Student: The target is large ribosomal subunit protein uL6 from Listeria monocytogenes serovar 1/2a.

Target sequence: MSRIGKKTIVIPAGVTVTLNGSTATVKGPKGELVKEFNPEITIKIEGNEINVSRPTDNKNHRALHGTTRAILNNMVVGVSEGYEKKLELIGVGYRAQKQGDKLVLNVGYSHPVEFVAPKGVDIEVPANTQVIVKGYNKEHVGELAANIRAVRPPEPYKGKGIRYEGEHVRRKEGKTGK

Starting nanobody: QVQLVETGGGLVQPGGSLRLSCTASGYAISSNSMNWVRQAPGKGLEWLSGISKLEDSTYYVDSVKGRFTISRDNAKNTLYLQMNSLQPDDTAVYFCARLDVSGEIAYFDYWGQGTQVTVSS

This is the structural model for those sequences.
């Protein structure tokens, strides 16, 4: 039981964390998240900090401990600061537009692809080659960004497609193929 | 071991309908976003539709929107694509694909072998 004392999660002003058994409710200025965790991992709130501890140092408990802490931290950051994923469109004629509440992608298909963000997620198009997915639920932001990229992932020859900002795309030269 | 198996392709007349099935094994189909992608003869892969693991949101390329419907049945571990008002340019091999989002970069980590759909005019 010497697994207390790992880094704690600081609860910022404006965020409330409540526990009901193994279920945590995290509410903040940007939204509210609820998650049920594995009961083998202990979660305690002491003042403005969350402590997460595991019963043993075995491989499974270390994994559960790390996952529980990471998800709780993501919930706290999400409802306070929010999350975003930035995407770039690479290729001649590839573009994004925001039409009302819809994202419209033209990425080399004969017809556009449209997305409507789920509740709690916003899509911004600051330039016709840039898409920003934002929200308080990191999982939902990541999921939508991944589904947008999946429409036209980067190809290895010219790197054309939709990529995360800063994503390294391995490229092949010429017509030596893959 | 993860496997995806497509069925339900075949030969159909223009204006006809088919329902494609993609049966998953080795994982729960509800745990990942799932997609349909096709490859027409001599063409590259064309993404058609996706269904999110979260809230079952659905997405379509405009050319199939209103004609195709993606869905899944978690109890049967099966993804579906209902295709209505089929036209000759829908002729292709149709694949189901699983989207992996566990790492920093999302990608399709498993594909089925594909099922041929032929729309003859």
């Amino acid at each position: 039981m010497s697994r207390i004392g790992k880094k704690t999660i600081v609860i910022p002003a404006g965020v409330t964390v409540t526990l009901n058994g193994s279920t945590a409710t995290v509410k903040g200025p940007k939204g509210e998240l609820v998650k049920e965790f594995n009961p083998e991992i202990t979660i305690k709130i002491e003042g403005n900090e969350i402590n997460v501890s595991r019963p043993t140092d075995n491989k499974n408990h270390r994994a559960l401990h790390g996952t529980t802490r990471a998800i709780l931290n993501n919930m706290v950051v999400g409802v306070s600061e929010g999350y975003e994923k930035k995407l770039e469109l690479i290729g001649v004629g590839y573009r994004a537009q925001k039409q009302g509440d819809k994202l419209v992608l033209n990425v080399g298909y004969s017809h556009p692809v449209e997305f409507v963000a789920p509740k709690g997620v916003d899509i911004e198009v600051p330039a016709n080659t840039q898409v920003i997915v934002k929200g308080y639920n990191k999982e939902h932001v990541g999921e939508l960004a991944a589904n947008i990229r999946a429409v036209r992932p980067p190809e290895p020859y010219k790197g054309k497609g939709i990529r995360y900002e800063g994503e390294h795309v391995r490229r092949k030269e010429g017509k030596t193929g893959k | 071991q993860v496997q995806l198996v497509e069925t339900g392709g075949g030969l159909v007349q223009p204006g006809g309908s088919l329902r494609l099935s993609c049966t998953a094994s080795g994982y729960a189909i509800s745990s990942n976003s799932m997609n349909w992608v096709r490859q027409a003869p001599g063409k590259g892969l064309e993404w058609l539709s996706g269904i999110s693991k979260l809230e079952d949101s659905t997405y379509y390329v405009d050319s199939v929107k209103g004609r195709f419907t993606i869905s899944r049945d978690n109890a049967k571990n099966t993804l579906y694509l209902q295709m209505n008002s089929l036209q000759p340019d829908d002729t292709a091999v149709y694949f189901c694909a699983r989207l992996d989002v566990s790492g920093e970069i999302a990608y399709f980590d498993y594909w089925g072998q594909g099922t041929q759909v032929t729309v003859s005019s």

Tutor: None of these binders has been made or assayed, so every structure and binding effect is a prediction.

Student: What does I105G do in the binder's CDR3, numbering sequentially along each chain?

Tutor: It is predicted to impair binding, though with some doubt. I105 rests against the target's E167, whereas glycine only grazes target Y164. Binder L99 and F108 also lose their packing on target A150, which may outweigh new contacts with target E143 and K178. The starting design remains the incumbent.

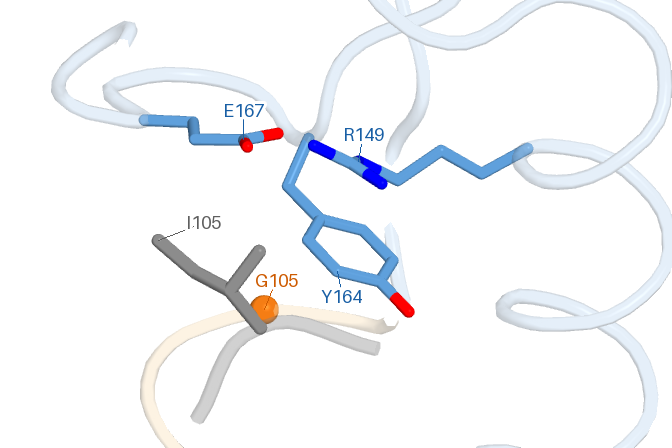
I105G beside target R149, Y164 and E167, with the old side chain gray, the new residue orange and the target's residues blue. These views use one predicted model apiece and draw its polar contacts as dashes; some don't hold up in repeat predictions, and the text doesn't count them.

Student: How about S52D+L54T+E55N+Y59D, all in CDR2?

Tutor: That is a large predicted loss. In the incumbent, S52 hydrogen-bonds to target E143, L54 lies against target E139, H140 and E143, and Y59 covers target F115 and L144. The candidate cannot be placed reliably, so its contacts are unknown. Putting carboxylates beside a glutamate and on a hydrophobic patch could both be costly.

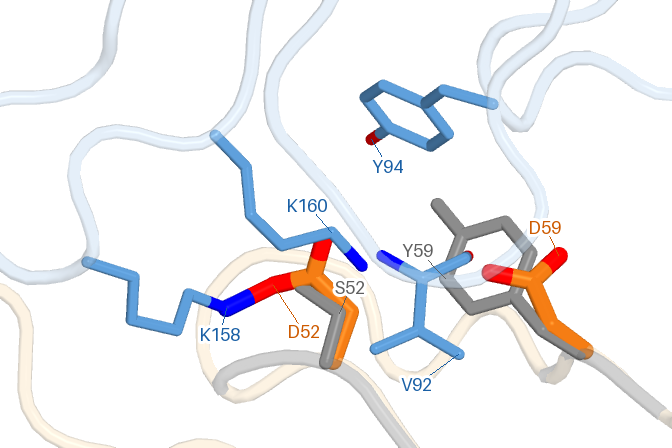
Y59D and S52D, with the old binder laid onto the new pose, near target V92, Y94, K158 and K160.

Student: And K53R alone, which keeps the positive charge in CDR2?

Tutor: It is predicted to impair binding. K53 forms a salt bridge with target E139 and a backbone hydrogen bond with target E143. Arginine's broader tip may fit differently, but without a trustworthy pose the contacts cannot explain the loss.

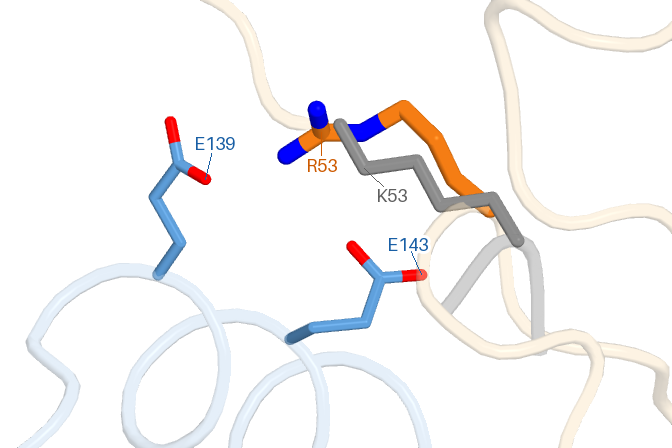
K53R with target E139 and E143.

Student: What happens with S33K+K53N+E55H+I105D, spanning all three CDRs?

Tutor: Binding is predicted to suffer badly, and no dependable pose emerges. The changes replace S33, a hydrogen-bond partner of target E143, and remove the charge that pairs K53 with target E139. They also put an acid where I105 meets target E167. Any of these might contribute.

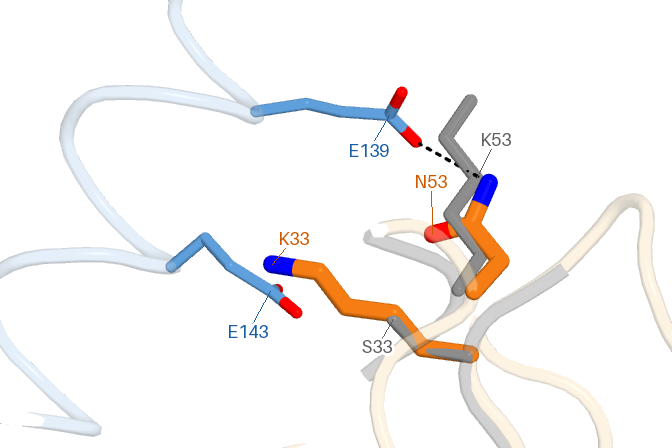
K53N and S33K near target E139 and E143, with the old binder superimposed on the new pose.

Student: What about K53R+E104D+I105G+F108Y?

Tutor: Predicted binding is essentially unchanged, so the incumbent stays. The salt bridge from binder position 53 moves from target E139 to E143, and D104 pairs with target R170. Y108 keeps the packing on target A150, hydrogen-bonds to its backbone and reaches target P153. G105 gives up the packing on target E167. Gains and losses may be cancelling.

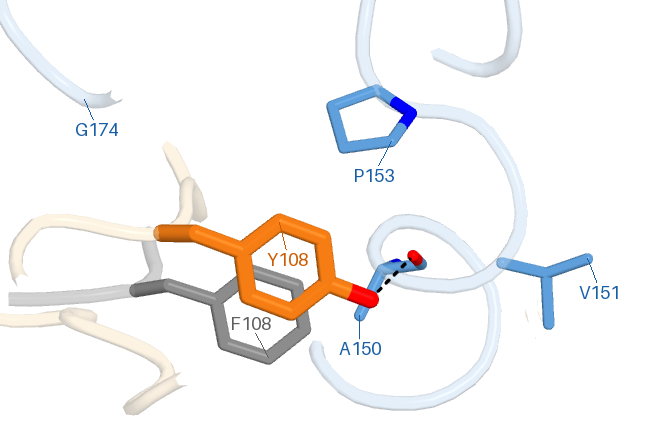
F108Y among target A150, V151, P153 and G174.

Student: What does E104D do by itself?

Tutor: It brings a large predicted loss. E104, in CDR3, only brushes target K85 and Y164, yet shortening it by one methylene leaves the binder without a credible placement. The contacts do not explain this, especially as the previous candidate tolerates the same change.

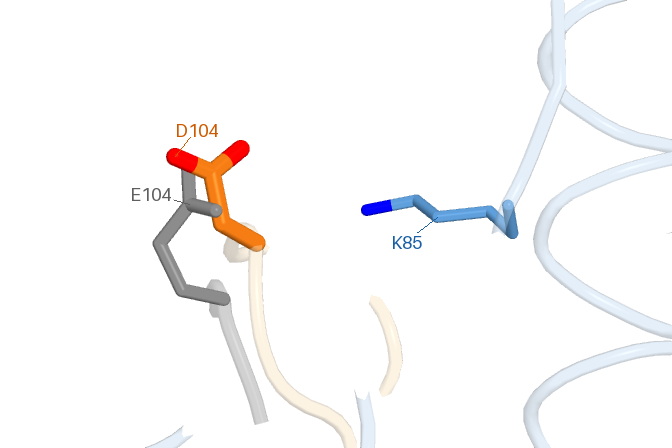
E104D beside target K85.

Student: How does L54N+E55Q+Y59S+F108N fare?

Tutor: This is a predicted loss, with the binding geometry uncertain. Small polar residues replace L54 on the target's E139 to E143 stretch, Y59 on target F115 and L144, and F108 on target A150. Burying less nonpolar surface is a plausible cause, though no single change can be blamed.

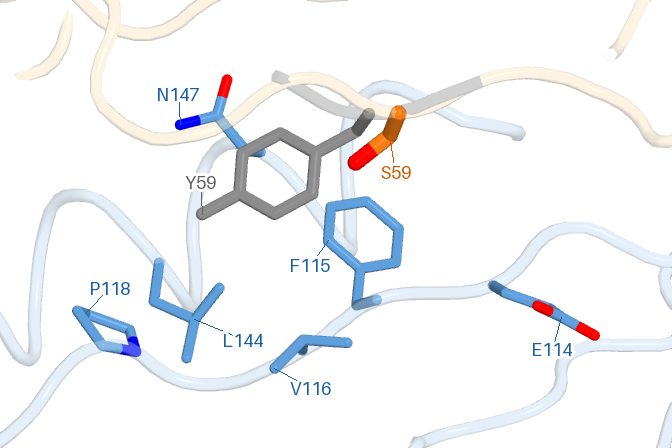
Y59S with target E114, F115, V116, P118, L144 and N147.

Student: And Y59L+L99I+I105K+A106Y?

Tutor: That combination is predicted to impair binding severely, and its pose is unresolved. In the incumbent, L99 and A106 sit against the target helix running through A146 to A150. A differently branched residue at 99 or a bulky ring at 106 might spoil that fit, and leucine may cover target F115 less well than Y59 does.

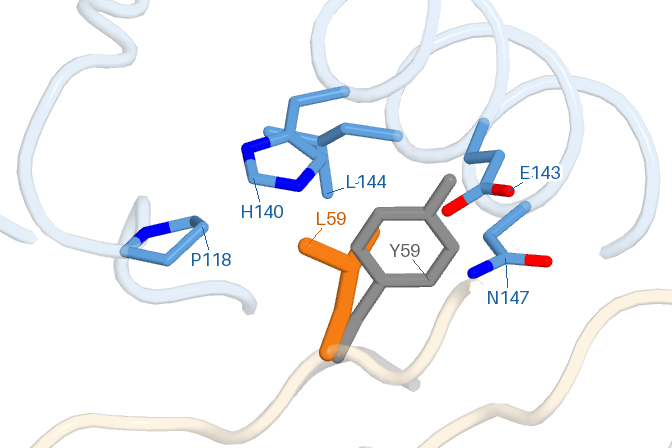
Y59L, with the old binder overlaid on the new pose, near target P118, H140, E143, L144 and N147.

Student: What comes of S33T+E55H+L99W+I105V?

Tutor: A large predicted loss follows. Tryptophan may be too big for the place L99 occupies against target A146, N147 and A150, and threonine's extra methyl could disturb the bond from S33 to target E143. Both ideas rest on the old contacts, since the new arrangement is unreliable.

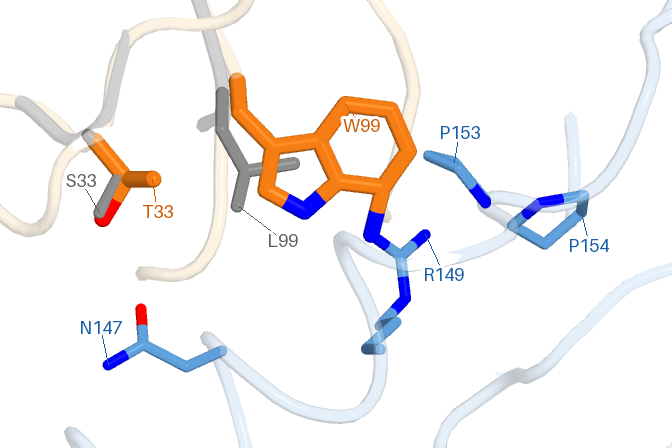
L99W and S33T with target N147, R149, P153 and P154, the old binder laid onto the new pose.

Student: What does F108Y do on its own?

Tutor: It is predicted to improve binding, and this candidate becomes the incumbent. The CDR3 ring still lies on target A150 and now also hydrogen-bonds to that residue's backbone. Carbonyls near the end of a helix often lack partners, so tyrosine's hydroxyl probably supplies one while preserving the packing.

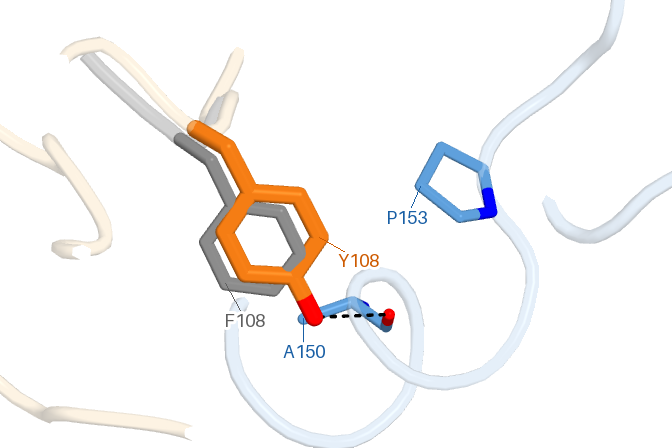
F108Y beside target A150 and P153.

Student: With Y108 in place, what about K53R+V101I+E104D+Y107E?

Tutor: There is a slight predicted gain, and all four changes carry forward. R53 forms a salt bridge with target E143 in place of lysine's bridge to E139. Binder L54 gains a backbone hydrogen bond to E143, while S33 loses its bond there. I101 touches target A146 more lightly than valine does, and binder positions 104 and 107 stay marginal. K53R and E104D are each predicted losses alone, so their effects seem to depend on the surrounding sequence.

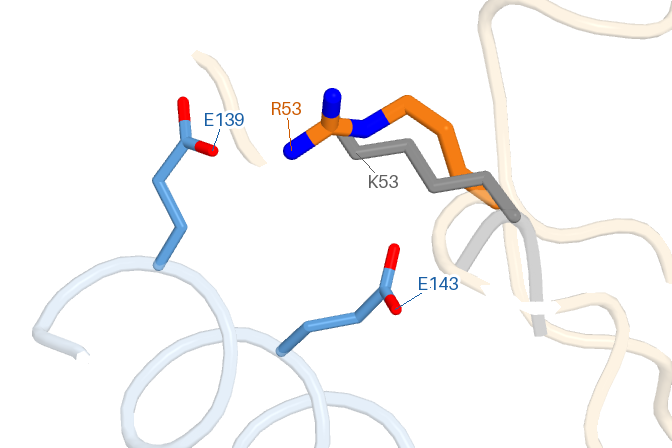
K53R alongside target E139 and E143.

Student: How does D104E+I105G+E107I+Y108F compare?

Tutor: It is predicted to impair binding greatly. F108 cannot hydrogen-bond to the backbone of target A150 and no longer reaches P153, while G105 loses the packing on target E167. Binder R53 also loses its salt bridge, and Y59 its contact with target L144. New contacts, including E104 with target K172 and I107 with target G174, apparently do not compensate.

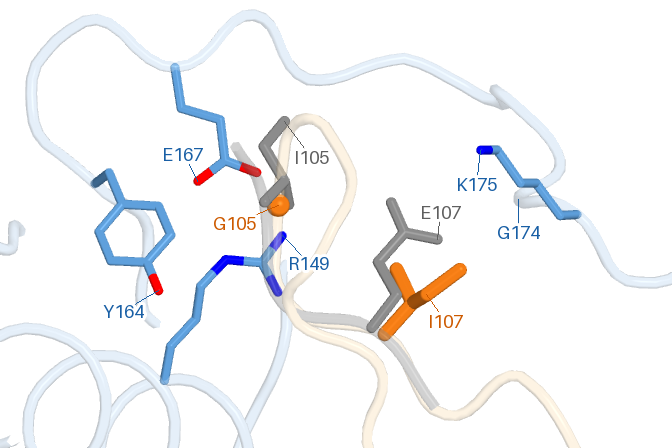
I105G and E107I with target R149, Y164, E167, G174 and K175.

Student: And R53H+D100Q+D109E+Y110E?

Tutor: The predicted loss is large, with no convincing pose. Histidine is shorter than arginine and mostly neutral, so it is unlikely to keep the salt bridge to target E143. The other three positions have no lasting target contact in the incumbent, but changing them might reshape CDR3.

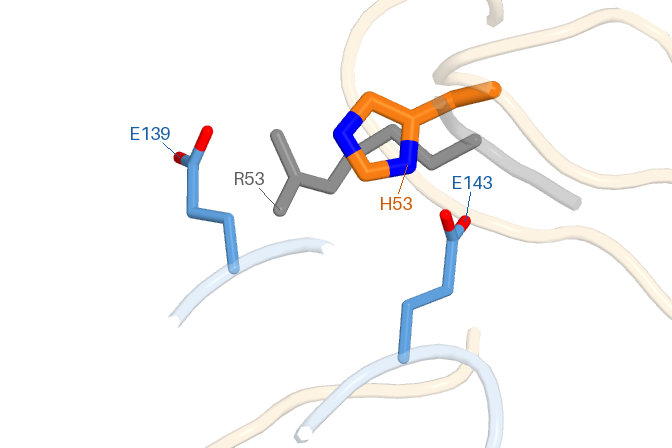
R53H near target E139 and E143.

Student: What is the effect of A28P+D56G+D100R+I105S?

Tutor: Predicted binding stays about level, and the incumbent is kept. Binder positions 28, 56 and 100 make no persistent contact before or after. S105 loses isoleucine's packing on target E167, perhaps offset by S33 bonding to target E143 again and I101 settling against target E143 and A146.

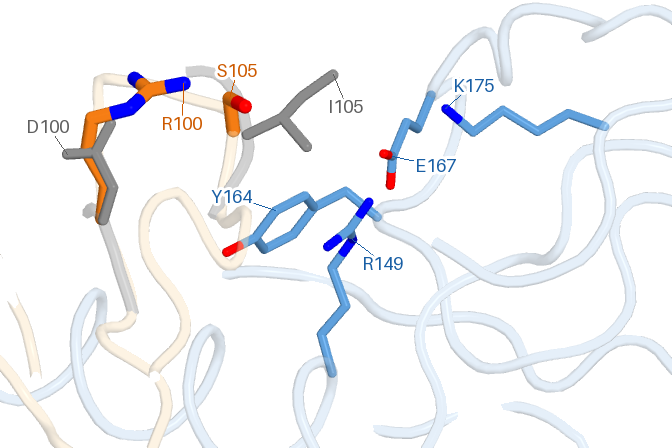
I105S and D100R with target R149, Y164, E167 and K175.

Student: What about D56G+S57L+G103D+I105S?

Tutor: This is a predicted gain, and the candidate takes over as incumbent. Two previously unengaged positions now reach the target: L57 in CDR2 rests on target P118, a good nonpolar match, and D103 in CDR3 makes a backbone hydrogen bond with target K85. Binder S33 and S52 bond to target E143 as L54 loses its backbone bond there, and I101 meets target A146. G56 makes no lasting contact, and S105 again lets go of target E167. Since D56G and I105S also appear in the previous, neutral candidate, S57L and G103D are the likelier contributors, though neither is isolated.

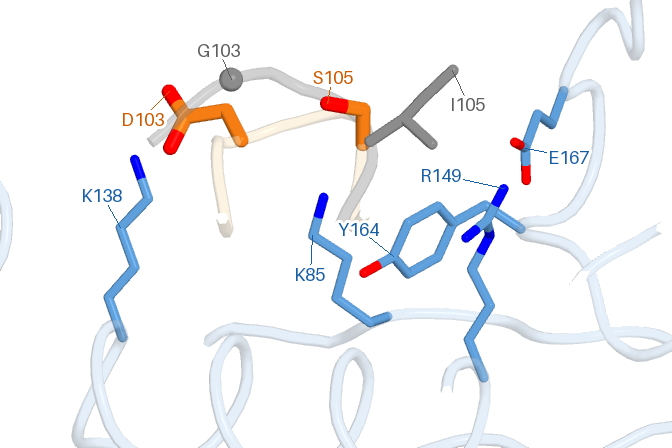
I105S and G103D with target K85, K138, R149, Y164 and E167.

Student: Which design is best overall?

Tutor: The current incumbent, which carries K53R+D56G+S57L+V101I+G103D+E104D+I105S+Y107E+F108Y. It is predicted to bind far better than the start, with moderate confidence in the modelled interface.

Final sequence: QVQLVETGGGLVQPGGSLRLSCTASGYAISSNSMNWVRQAPGKGLEWLSGISRLEGLTYYVDSVKGRFTISRDNAKNTLYLQMNSLQPDDTAVYFCARLDISDDSAEYDYWGQGTQVTVSS

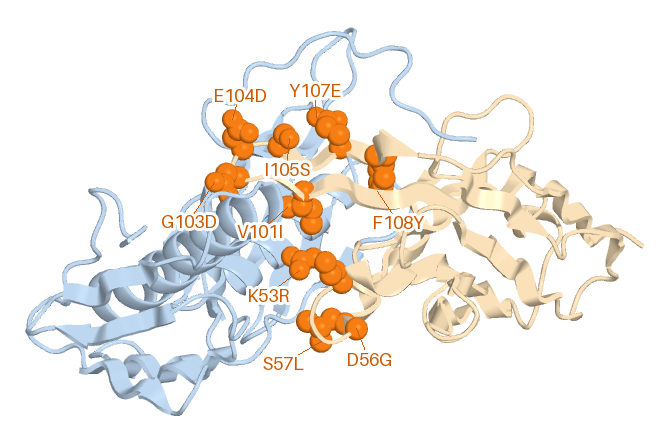
The whole final complex, with the target pale blue, the binder pale orange and side chains that differ from the start as orange spheres.

Student: So what does this target want from a binder?

Tutor: The predictions favor a close fit along the target helix from E139 to V151. At its acidic end, target E143 takes small hydroxyl donors at binder positions 33 and 52 and a positive side chain at 53, with L54 packed alongside. Further along, target A146 and A150 suit the binder's nonpolar L99, I101 and A106. Tyrosine at 108 is the best-supported choice, because that change alone gives a predicted gain.

Beside the helix, the favored design keeps an aromatic Y59 on target F115 and L144 and a hydrophobic L57 on target P118, while D103 bonds with target K85 and E107 pairs with target R149. The framework also takes part, with W47 on target Y109, V113 and V151, D62 on target P112 and K65 paired with target E114, although no candidate varies these.

The predictions argue against combinations that put acids at binder positions 52 and 59, swap the packing residues for small polar ones, remove the charge at 53, or add bulk at 99 or 106. Those warnings come from grouped changes, so they are inferences. Even conservative swaps at 53 and 104 need judging in the sequence that will carry them.